# Designing a minibinder against a Bacteroides DUF1804 domain-containing protein

Target: MEKERQASVISSQKQGDNLKQIINILADQKLELLRMIDEAITEGDSDKVLELRKQAATLDNSVAQWGNQLKEVDKKNRITLAIYIDVMSRIFDAMKVYNADLYFKTLDFQENHLYEAAKMLG

Starting binder: MSLEEIFEEFGLSDEAYEEFERKVEEREKEVGDYVVAFVLAFADVGLAVYDKFDNAGDYIEFLIEMADESEEIIKELEEEEEQ

Structure prediction before any mutation:
Amino acid sequence: MEKERQASVISSQKQGDNLKQIINILADQKLELLRMIDEAITEGDSDKVLELRKQAATLDNSVAQWGNQLKEVDKKNRITLAIYIDVMSRIFDAMKVYNADLYFKTLDFQENHLYEAAKMLG
Amino acid sequence: MSLEEIFEEFGLSDEAYEEFERKVEEREKEVGDYVVAFVLAFADVGLAVYDKFDNAGDYIEFLIEMADESEEIIKELEEEEEQ
């Protein structure tokens, strides 16, 4: 169970890095197509302009598709907060088992910390 | 695995781990108990290092490994006191 969760997190990490790299490549390709379209317009080659615009439209669809996948990776920030709260609850509970009196004396810290985490990770 | 090894595994600097150790020492002077100091320092550092990670997946994995090891440390210290 723990091993399967760790493997899933590692796989998501590598997927995110690959997506960013692919999006950068697509952005560079888009800029080159735009330059080529401007040149074709200047040369008055309307057939070439049409062909290049079709390629740009196909690339736009690809960029949108990959951008949506990157947005889904970013939406995992809500999952990050949920896991952070779970982690801190585990550790605060371990402190409570160790010494309940000190656990209760630190309640203000615990509440303020989770509030700060919600602001930073929320 | 040790906490220091976990910091190294995730690319956090020696300075980051030393800061964690300093936080534990500072908290222990304030509260008079190592376990409580450790937990407070864990919280301080766990949130502060978020910006050192390139993506949420790495940060999540770091948090889980740190929590797992920290629970074992606290459990071992509790068992020593029950002697």
């Amino acid at each position: 169970m723990e091993k399967e969760r760790q493997a899933s997190v590692i796989s998501s990490q590598k997927q995110g890095d690959n997506l960013k790299q692919i999006i950068n490549i697509l952005a560079d390709q888009k800029l080159e197509l735009l330059r080529m379209i401007d040149e074709a317009i200047t040369e008055g080659d309307s057939d070439k302009v049409l062909e290049l615009r079709k390629q740009a439209a196909t690339l736009d669809n690809s960029v949108a598709q990959w951008g949506n996948q990157l947005k889904e990776v970013d939406k995992k920030n809500r999952i990050t907060l949920a896991i952070y709260i779970d982690v801190m609850s585990r550790i605060f509970d371990a402190m409570k088992v160790y010494n309940a009196d000190l656990y209760f004396k630190t309640l203000d810290f615990q509440e303020n910390h989770l509030y700060e985490a919600a602001k930073m990770l929320g | 695995m040790s906490l220091e090894e976990i910091f190294e595994e995730f690319g956090l600097s020696d300075e980051a781990y030393e800061e964690f150790e300093r936080k534990v020492e500072e908290r222990e002077k304030e509260v008079g108990d190592y376990v409580v100091a450790f937990v407070l320092a864990f919280a301080d550092v766990g949130l502060a290092v978020y910006d050192k990670f390139d993506n949420a997946g790495d940060y999540i994995e770091f948090l889980i490994e740190m929590a797992d090891e920290s629970e074992e440390i606290i459990k071992e210290l509790e068992e020593e006191e029950e002697q």

All structures and effects on binding described here come from computer prediction, not from experiment.

## Asp33Glu, Asp68Arg and Glu81Ala

What happens when three of the binder's acidic residues change together?

Prediction: The design scores far below its parent, the starting binder, and has no reliable pose. Asp33 and Glu81 had hydrogen-bonded to target Tyr98, and Asp68 had formed a salt bridge with target Arg90. Alanine cannot make that side-chain bond and arginine could repel Arg90, but their separate effects are unknown.

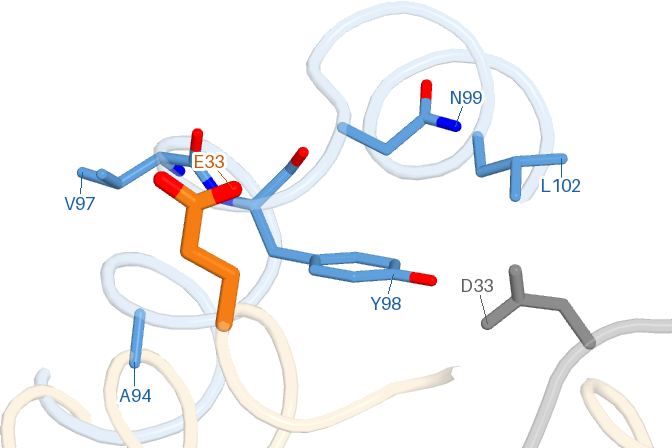
Asp33Glu overlaid on the parent's pose near target Tyr98 and Leu102, with the old side chain gray, the new one orange and target residues blue. Each close-up shows one of several predicted models, with close polar atoms joined by dashes; only those that persist from model to model count as bonds in the text.

## Leu47Ile

Can an isomer stand in for leucine in the binder's helix 3?

Prediction: The mutation is harmful. Leu47 packs against target Tyr84, His113, Glu116, Ala117, Met120 and Leu121. Isoleucine loses Glu116 and Leu121, and binder Ala43 loses its backbone hydrogen bond to His113. Branching nearer the backbone probably fits this site less well.

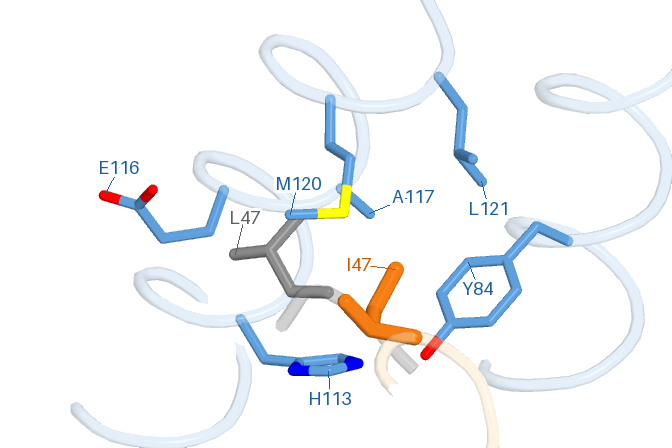
Leu47Ile among target Tyr84, His113, Glu116, Ala117, Met120 and Leu121.

## Asp33Leu, Leu47Met and Ile74Leu

How does the binder take two new leucines and a methionine?

Prediction: It scores far below the parent, with no dependable placement. Leucine cannot supply Asp33's hydrogen bond to target Tyr98. The other mutations reshape side chains that sat against the target, Leu47 around Tyr84 and Ile74 on Ala94, so any of the three could contribute.

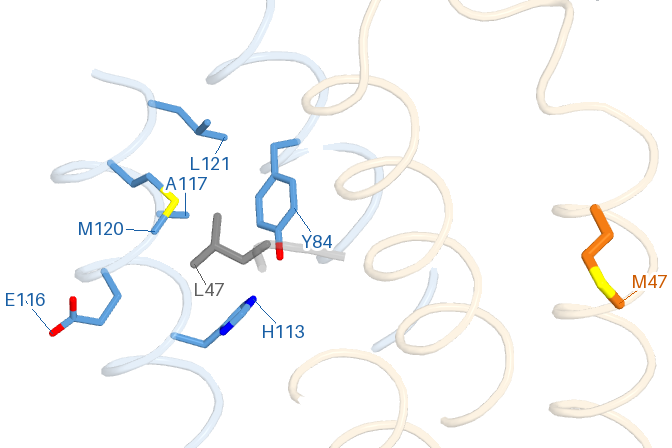
Leu47Met overlaid on the parent's pose near target Tyr84, His113 and Met120.

## Ala43Val

What do two extra carbons do in the binder's helix 3?

Prediction: They are very harmful. Valine keeps alanine's contacts with target Tyr84, Met88, Phe109 and His113, and adds Phe92. However, binder Phe42 and Ala67 lose target Val87, while Leu63 gains it. The added bulk may disturb how the helices sit, although the contacts hardly explain so large a drop.

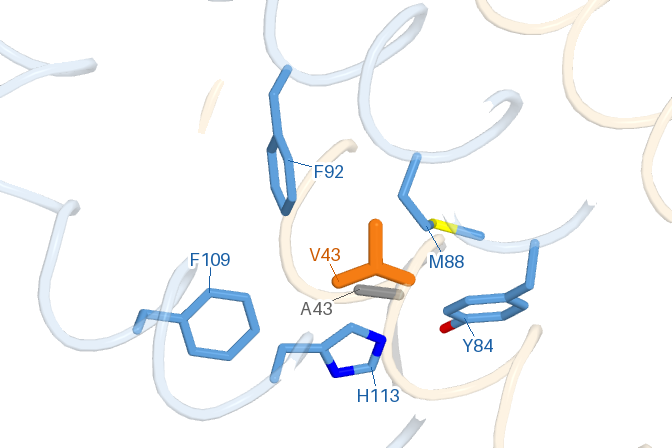
Ala43Val beside target Tyr84, Met88, Phe92, Phe109 and His113.

## Tyr59Lys

Can lysine replace a tyrosine in the binder's helix 4?

Prediction: This design falls far below the parent, and its pose is uncertain. Tyr59 had rested on target Thr80 and Leu121. A flexible, charged chain is probably a poor substitute for a broad ring against these uncharged residues.

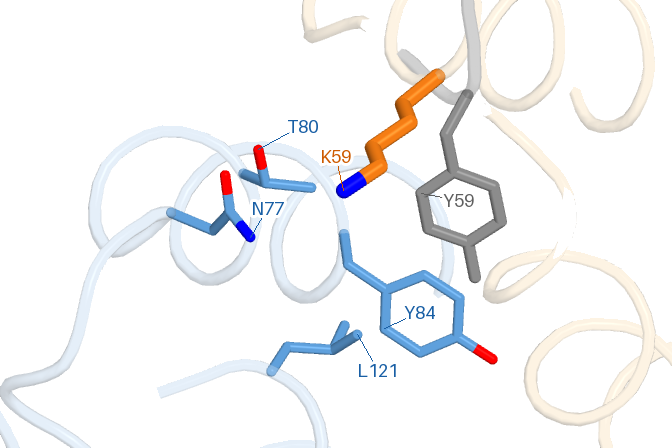
Tyr59Lys near target Thr80, Tyr84 and Leu121.

## Asp33Val, Phe42Asp and Ala43Trp

What follows from changing a binder loop residue and two neighbors in helix 3?

Prediction: The combination is strongly harmful, leaving no trustworthy pose. Aspartate puts a charge where Phe42 met the target's hydrophobic Val87, Met88 and Ile91. Tryptophan may crowd a site where even valine fared badly, and Val33 lacks the group that bonded to target Tyr98.

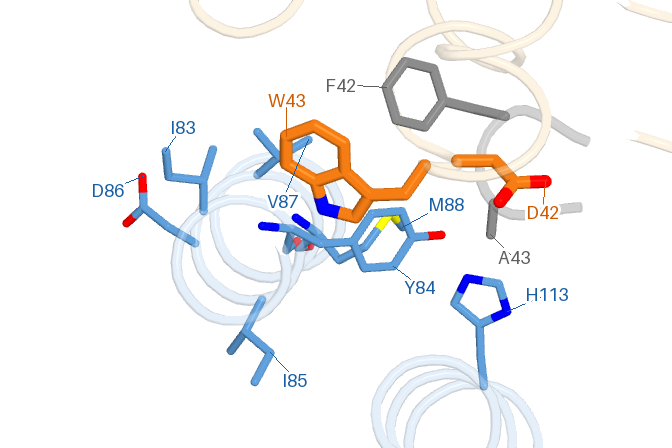
Phe42Asp and Ala43Trp overlaid on the parent's pose near target Tyr84, Val87, Met88 and His113.

## Leu40Met, Asp68Asn and Ile74Gly

How do methionine in the binder's helix 3 and two mutations in helix 4 fare?

Prediction: Together they score far below the parent. Met40 keeps target Phe109 and adds Thr106, but neutral Asn68 gives up the Arg90 salt bridge, and Gly74 loses the packing on Ala94. The pose shifts, separating binder Phe42 from target Val87 and binder Ala43 from Met88. These losses seem to outweigh the gains.

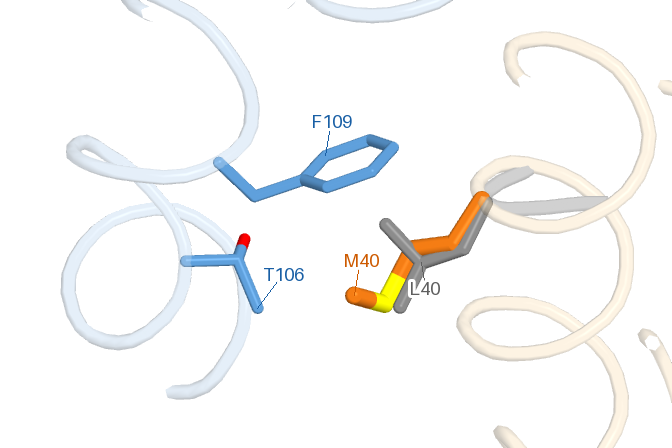
Leu40Met beside target Thr106 and Phe109.

## Phe42Ile, Tyr50Phe and Glu71Asp

What if three binder side chains get a little smaller?

Prediction: The set is harmful. Ile42 only grazes target Ile91, where phenylalanine covered Val87, Met88 and Ile91. Phe50 keeps target Leu121 but loses Met120, while Asp71 retains the Arg90 salt bridge. Binder Ala43 also loses both backbone hydrogen bonds, so a looser fit is a plausible cause.

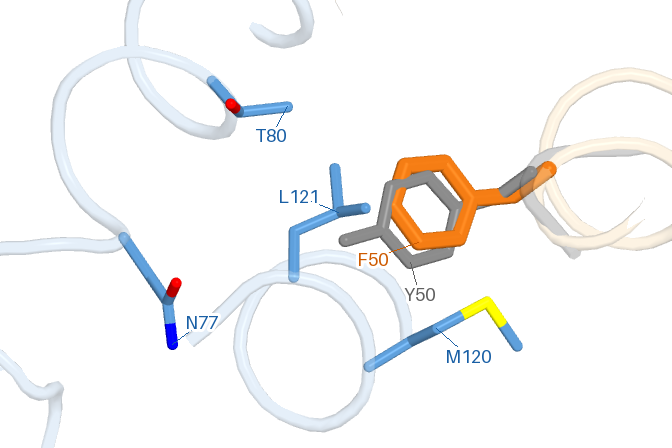
Tyr50Phe near target Thr80, Met120 and Leu121.

## Leu77Ile

What does swapping leucine for its isomer do in the binder's helix 4?

Prediction: The mutation is helpful, and this design becomes the parent. Leu77 had no consistent contact with the target, whereas Ile77 just brushes Tyr98. So faint a contact does little to explain the gain.

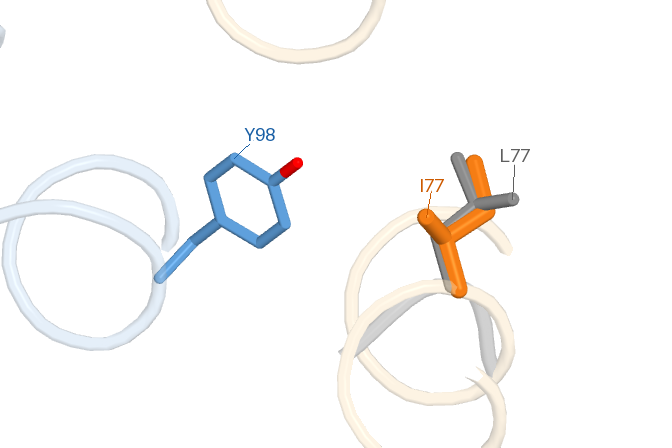
Leu77Ile near target Tyr98, with the old binder overlaid on the new pose.

## Leu47Tyr, Tyr50Phe and Asp54Ser

How do two new rings and a loop serine suit the binder?

Prediction: The design scores well below the parent, a large loss. Tyr47 makes a backbone hydrogen bond to target Tyr84 but stops packing against Tyr84, Glu116 and Leu121. Phe50 again loses target Met120, and position 54 has no lasting contact before or after. The bulky ring at 47 may fit poorly, though it is not tested alone.

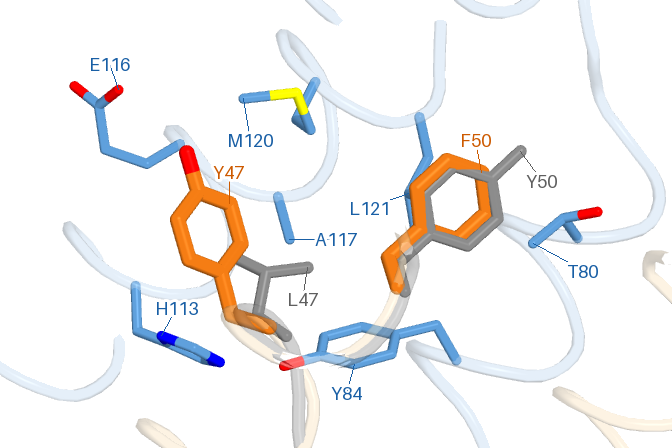
Leu47Tyr and Tyr50Phe near target Tyr84, His113, Met120 and Leu121, with the old binder overlaid on the new pose.

## Arg27Lys, Val35Leu and Leu40Ile

What comes of three conservative mutations in the binder's helices 2 and 3?

Prediction: They prove very harmful, and no clear pose emerges. Arg27 and Leu40 had packed against target Phe109, and Val35 against Tyr98. Charge and hydrophobic character are preserved, which suggests that shape matters at one or more of these positions.

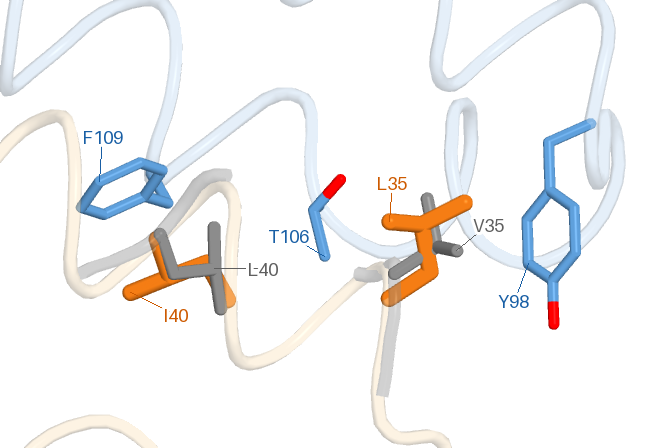
Val35Leu and Leu40Ile near target Tyr98, Thr106 and Phe109.

## Ile74Lys

Does a positive charge suit this position in the binder's helix 4?

Prediction: The design drops far below the parent and cannot be placed with confidence. Ile74 had only lightly touched target Ala94 and Tyr98. Lysine may bring its charge into largely nonpolar surroundings, but those light contacts leave the size of the loss unexplained.

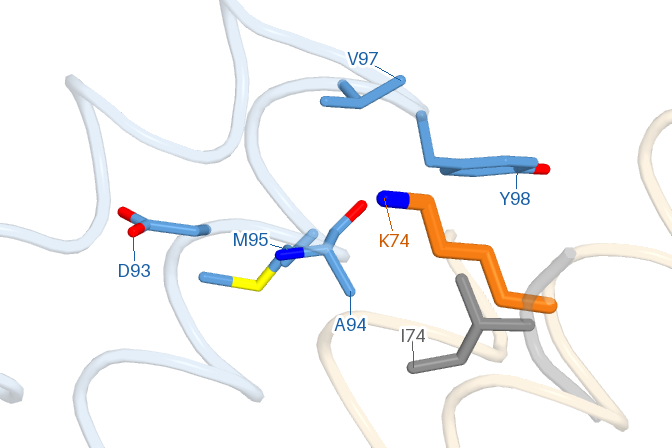
Ile74Lys overlaid on the parent's pose near target Ala94, Met95 and Tyr98.

## Ala43Pro, Leu47Ile and Ile77Trp

What do proline, isoleucine and tryptophan do across the binder's helices 3 and 4?

Prediction: The trio is severely harmful, with no credible pose. Proline tends to distort helices, and here it replaces an alanine whose backbone bonded to target Tyr84 and His113. Leu47Ile was already unfavorable alone, and Trp77 adds bulk where isoleucine skimmed target Tyr98.

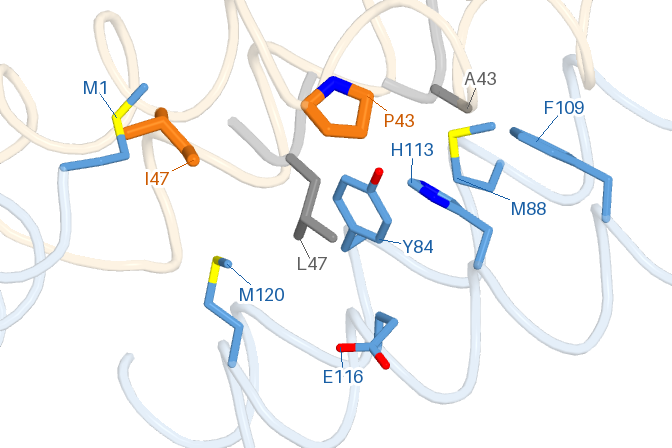
Ala43Pro and Leu47Ile overlaid on the parent's pose near target Tyr84, Met88, His113 and Met120.

## Tyr59Arg, Asp68Tyr and Glu81Val

How does the binder respond to three mutations spread along helix 4?

Prediction: It scores far below the parent, and its placement is unresolved. Arginine, like lysine earlier, replaces the ring against target Thr80 and Leu121 with a charged chain. Tyr68 cannot form the salt bridge to target Arg90, nor Val81 the side-chain hydrogen bond to Tyr98.

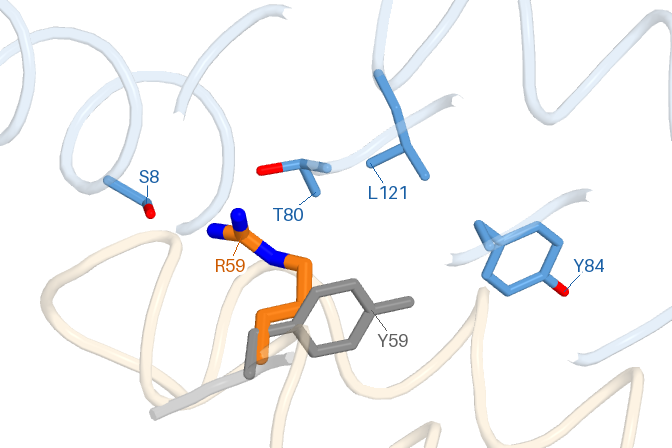
Tyr59Arg overlaid on the parent's pose near target Thr80, Tyr84 and Leu121.

## Gly32Asp, Val36Glu and Ala67Glu

What happens when the binder gains three negative charges?

Prediction: The design scores above the parent and takes its place. Val36 had packed on target Met95 and Leu102; Glu36 keeps Leu102, reaches Thr106 and forms a salt bridge with Lys105. Glu67 keeps alanine's contacts with target Val87 and Ile91, adding Arg90 and a salt bridge to Arg5. Loop residue Asp32 makes no stable contact, and binder Asp68 loses its bridge to Arg90. The new charge pairs may account for the gain, but neither is isolated.

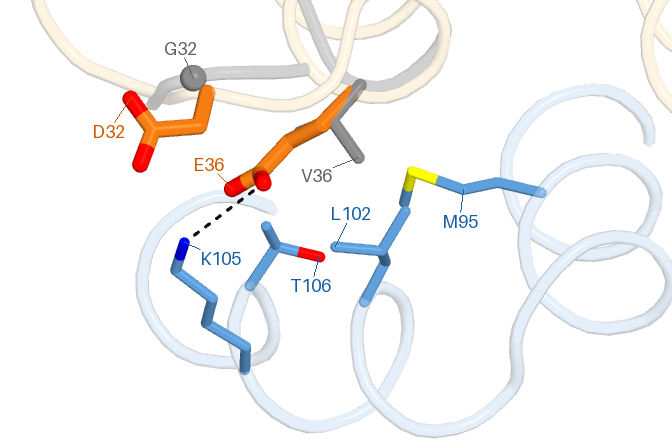
Gly32Asp and Val36Glu, with target Met95, Leu102, Lys105 and Thr106 drawn and the old binder overlaid on the new pose.

## Ile64Asn, Glu67Val and Glu78Gly

What is the effect of asparagine, valine and glycine in the binder's helix 4?

Prediction: The combination is helpful and is carried forward. Val67 gives up the bridge to target Arg5 but still packs on Val87, Arg90 and Ile91. Asn64 loses isoleucine's packing on target Glu2, Gln6 and Ile83, making only glancing contacts, and Gly78 loosens the contact with Tyr98. Meanwhile, binder Asp68 regains its Arg90 bridge, Glu36 reaches target Met95, and Leu47's backbone bonds to target Tyr84. The helices may simply sit better overall.

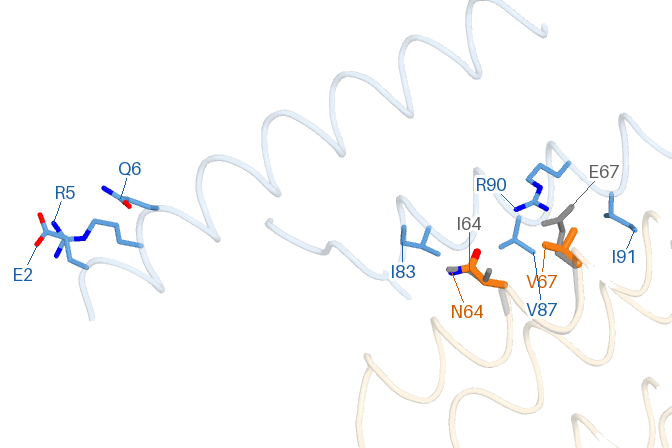
Ile64Asn and Glu67Val near target Arg5, Ile83, Val87, Arg90 and Ile91.

## The best design

This last design is the best overall, scoring far above the start with a confidently predicted interface. It carries Gly32Asp, Val36Glu, Ile64Asn, Ala67Val, Leu77Ile and Glu78Gly.

Final binder: MSLEEIFEEFGLSDEAYEEFERKVEEREKEVDDYVEAFVLAFADVGLAVYDKFDNAGDYIEFLNEMVDESEEIIKEIGEEEEQ

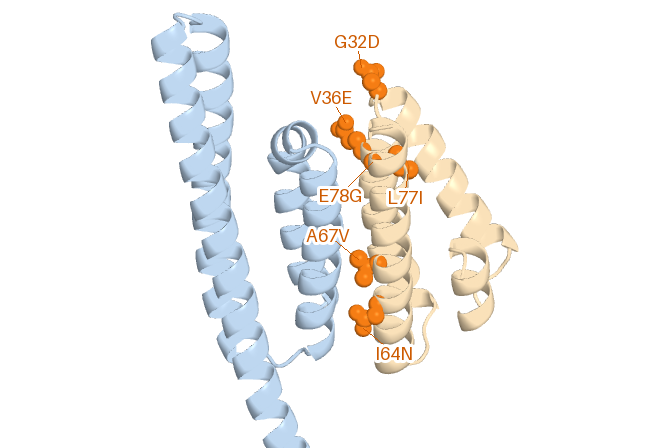
The final complex, with the target pale blue, the binder pale orange and side chains that differ from the start as orange spheres.

## What this target wants

The predictions favor a closely fitted hydrophobic center on binder helix 3: Val39 and aromatic Phe42 against the target's patch around Ile91, small Ala43 against Met88, Phe109 and His113, and Leu47 between Tyr84 and Leu121. On binder helix 4, they favor Tyr59 by target Thr80, Val67 on Val87 and Ile91, and Ile74 and Ile77 by Tyr98.

Around this center, the favored design places acids: Glu36 pairs with target Lys105, Asp68 and Glu71 pair with Arg90, and Asp33 and Glu81 hydrogen-bond to Tyr98. Support for these comes from contacts and combined mutations only.

Single mutations give the clearest predicted warnings: avoid extra bulk at binder position 43, isoleucine at 47, and lysine at 59 or 74.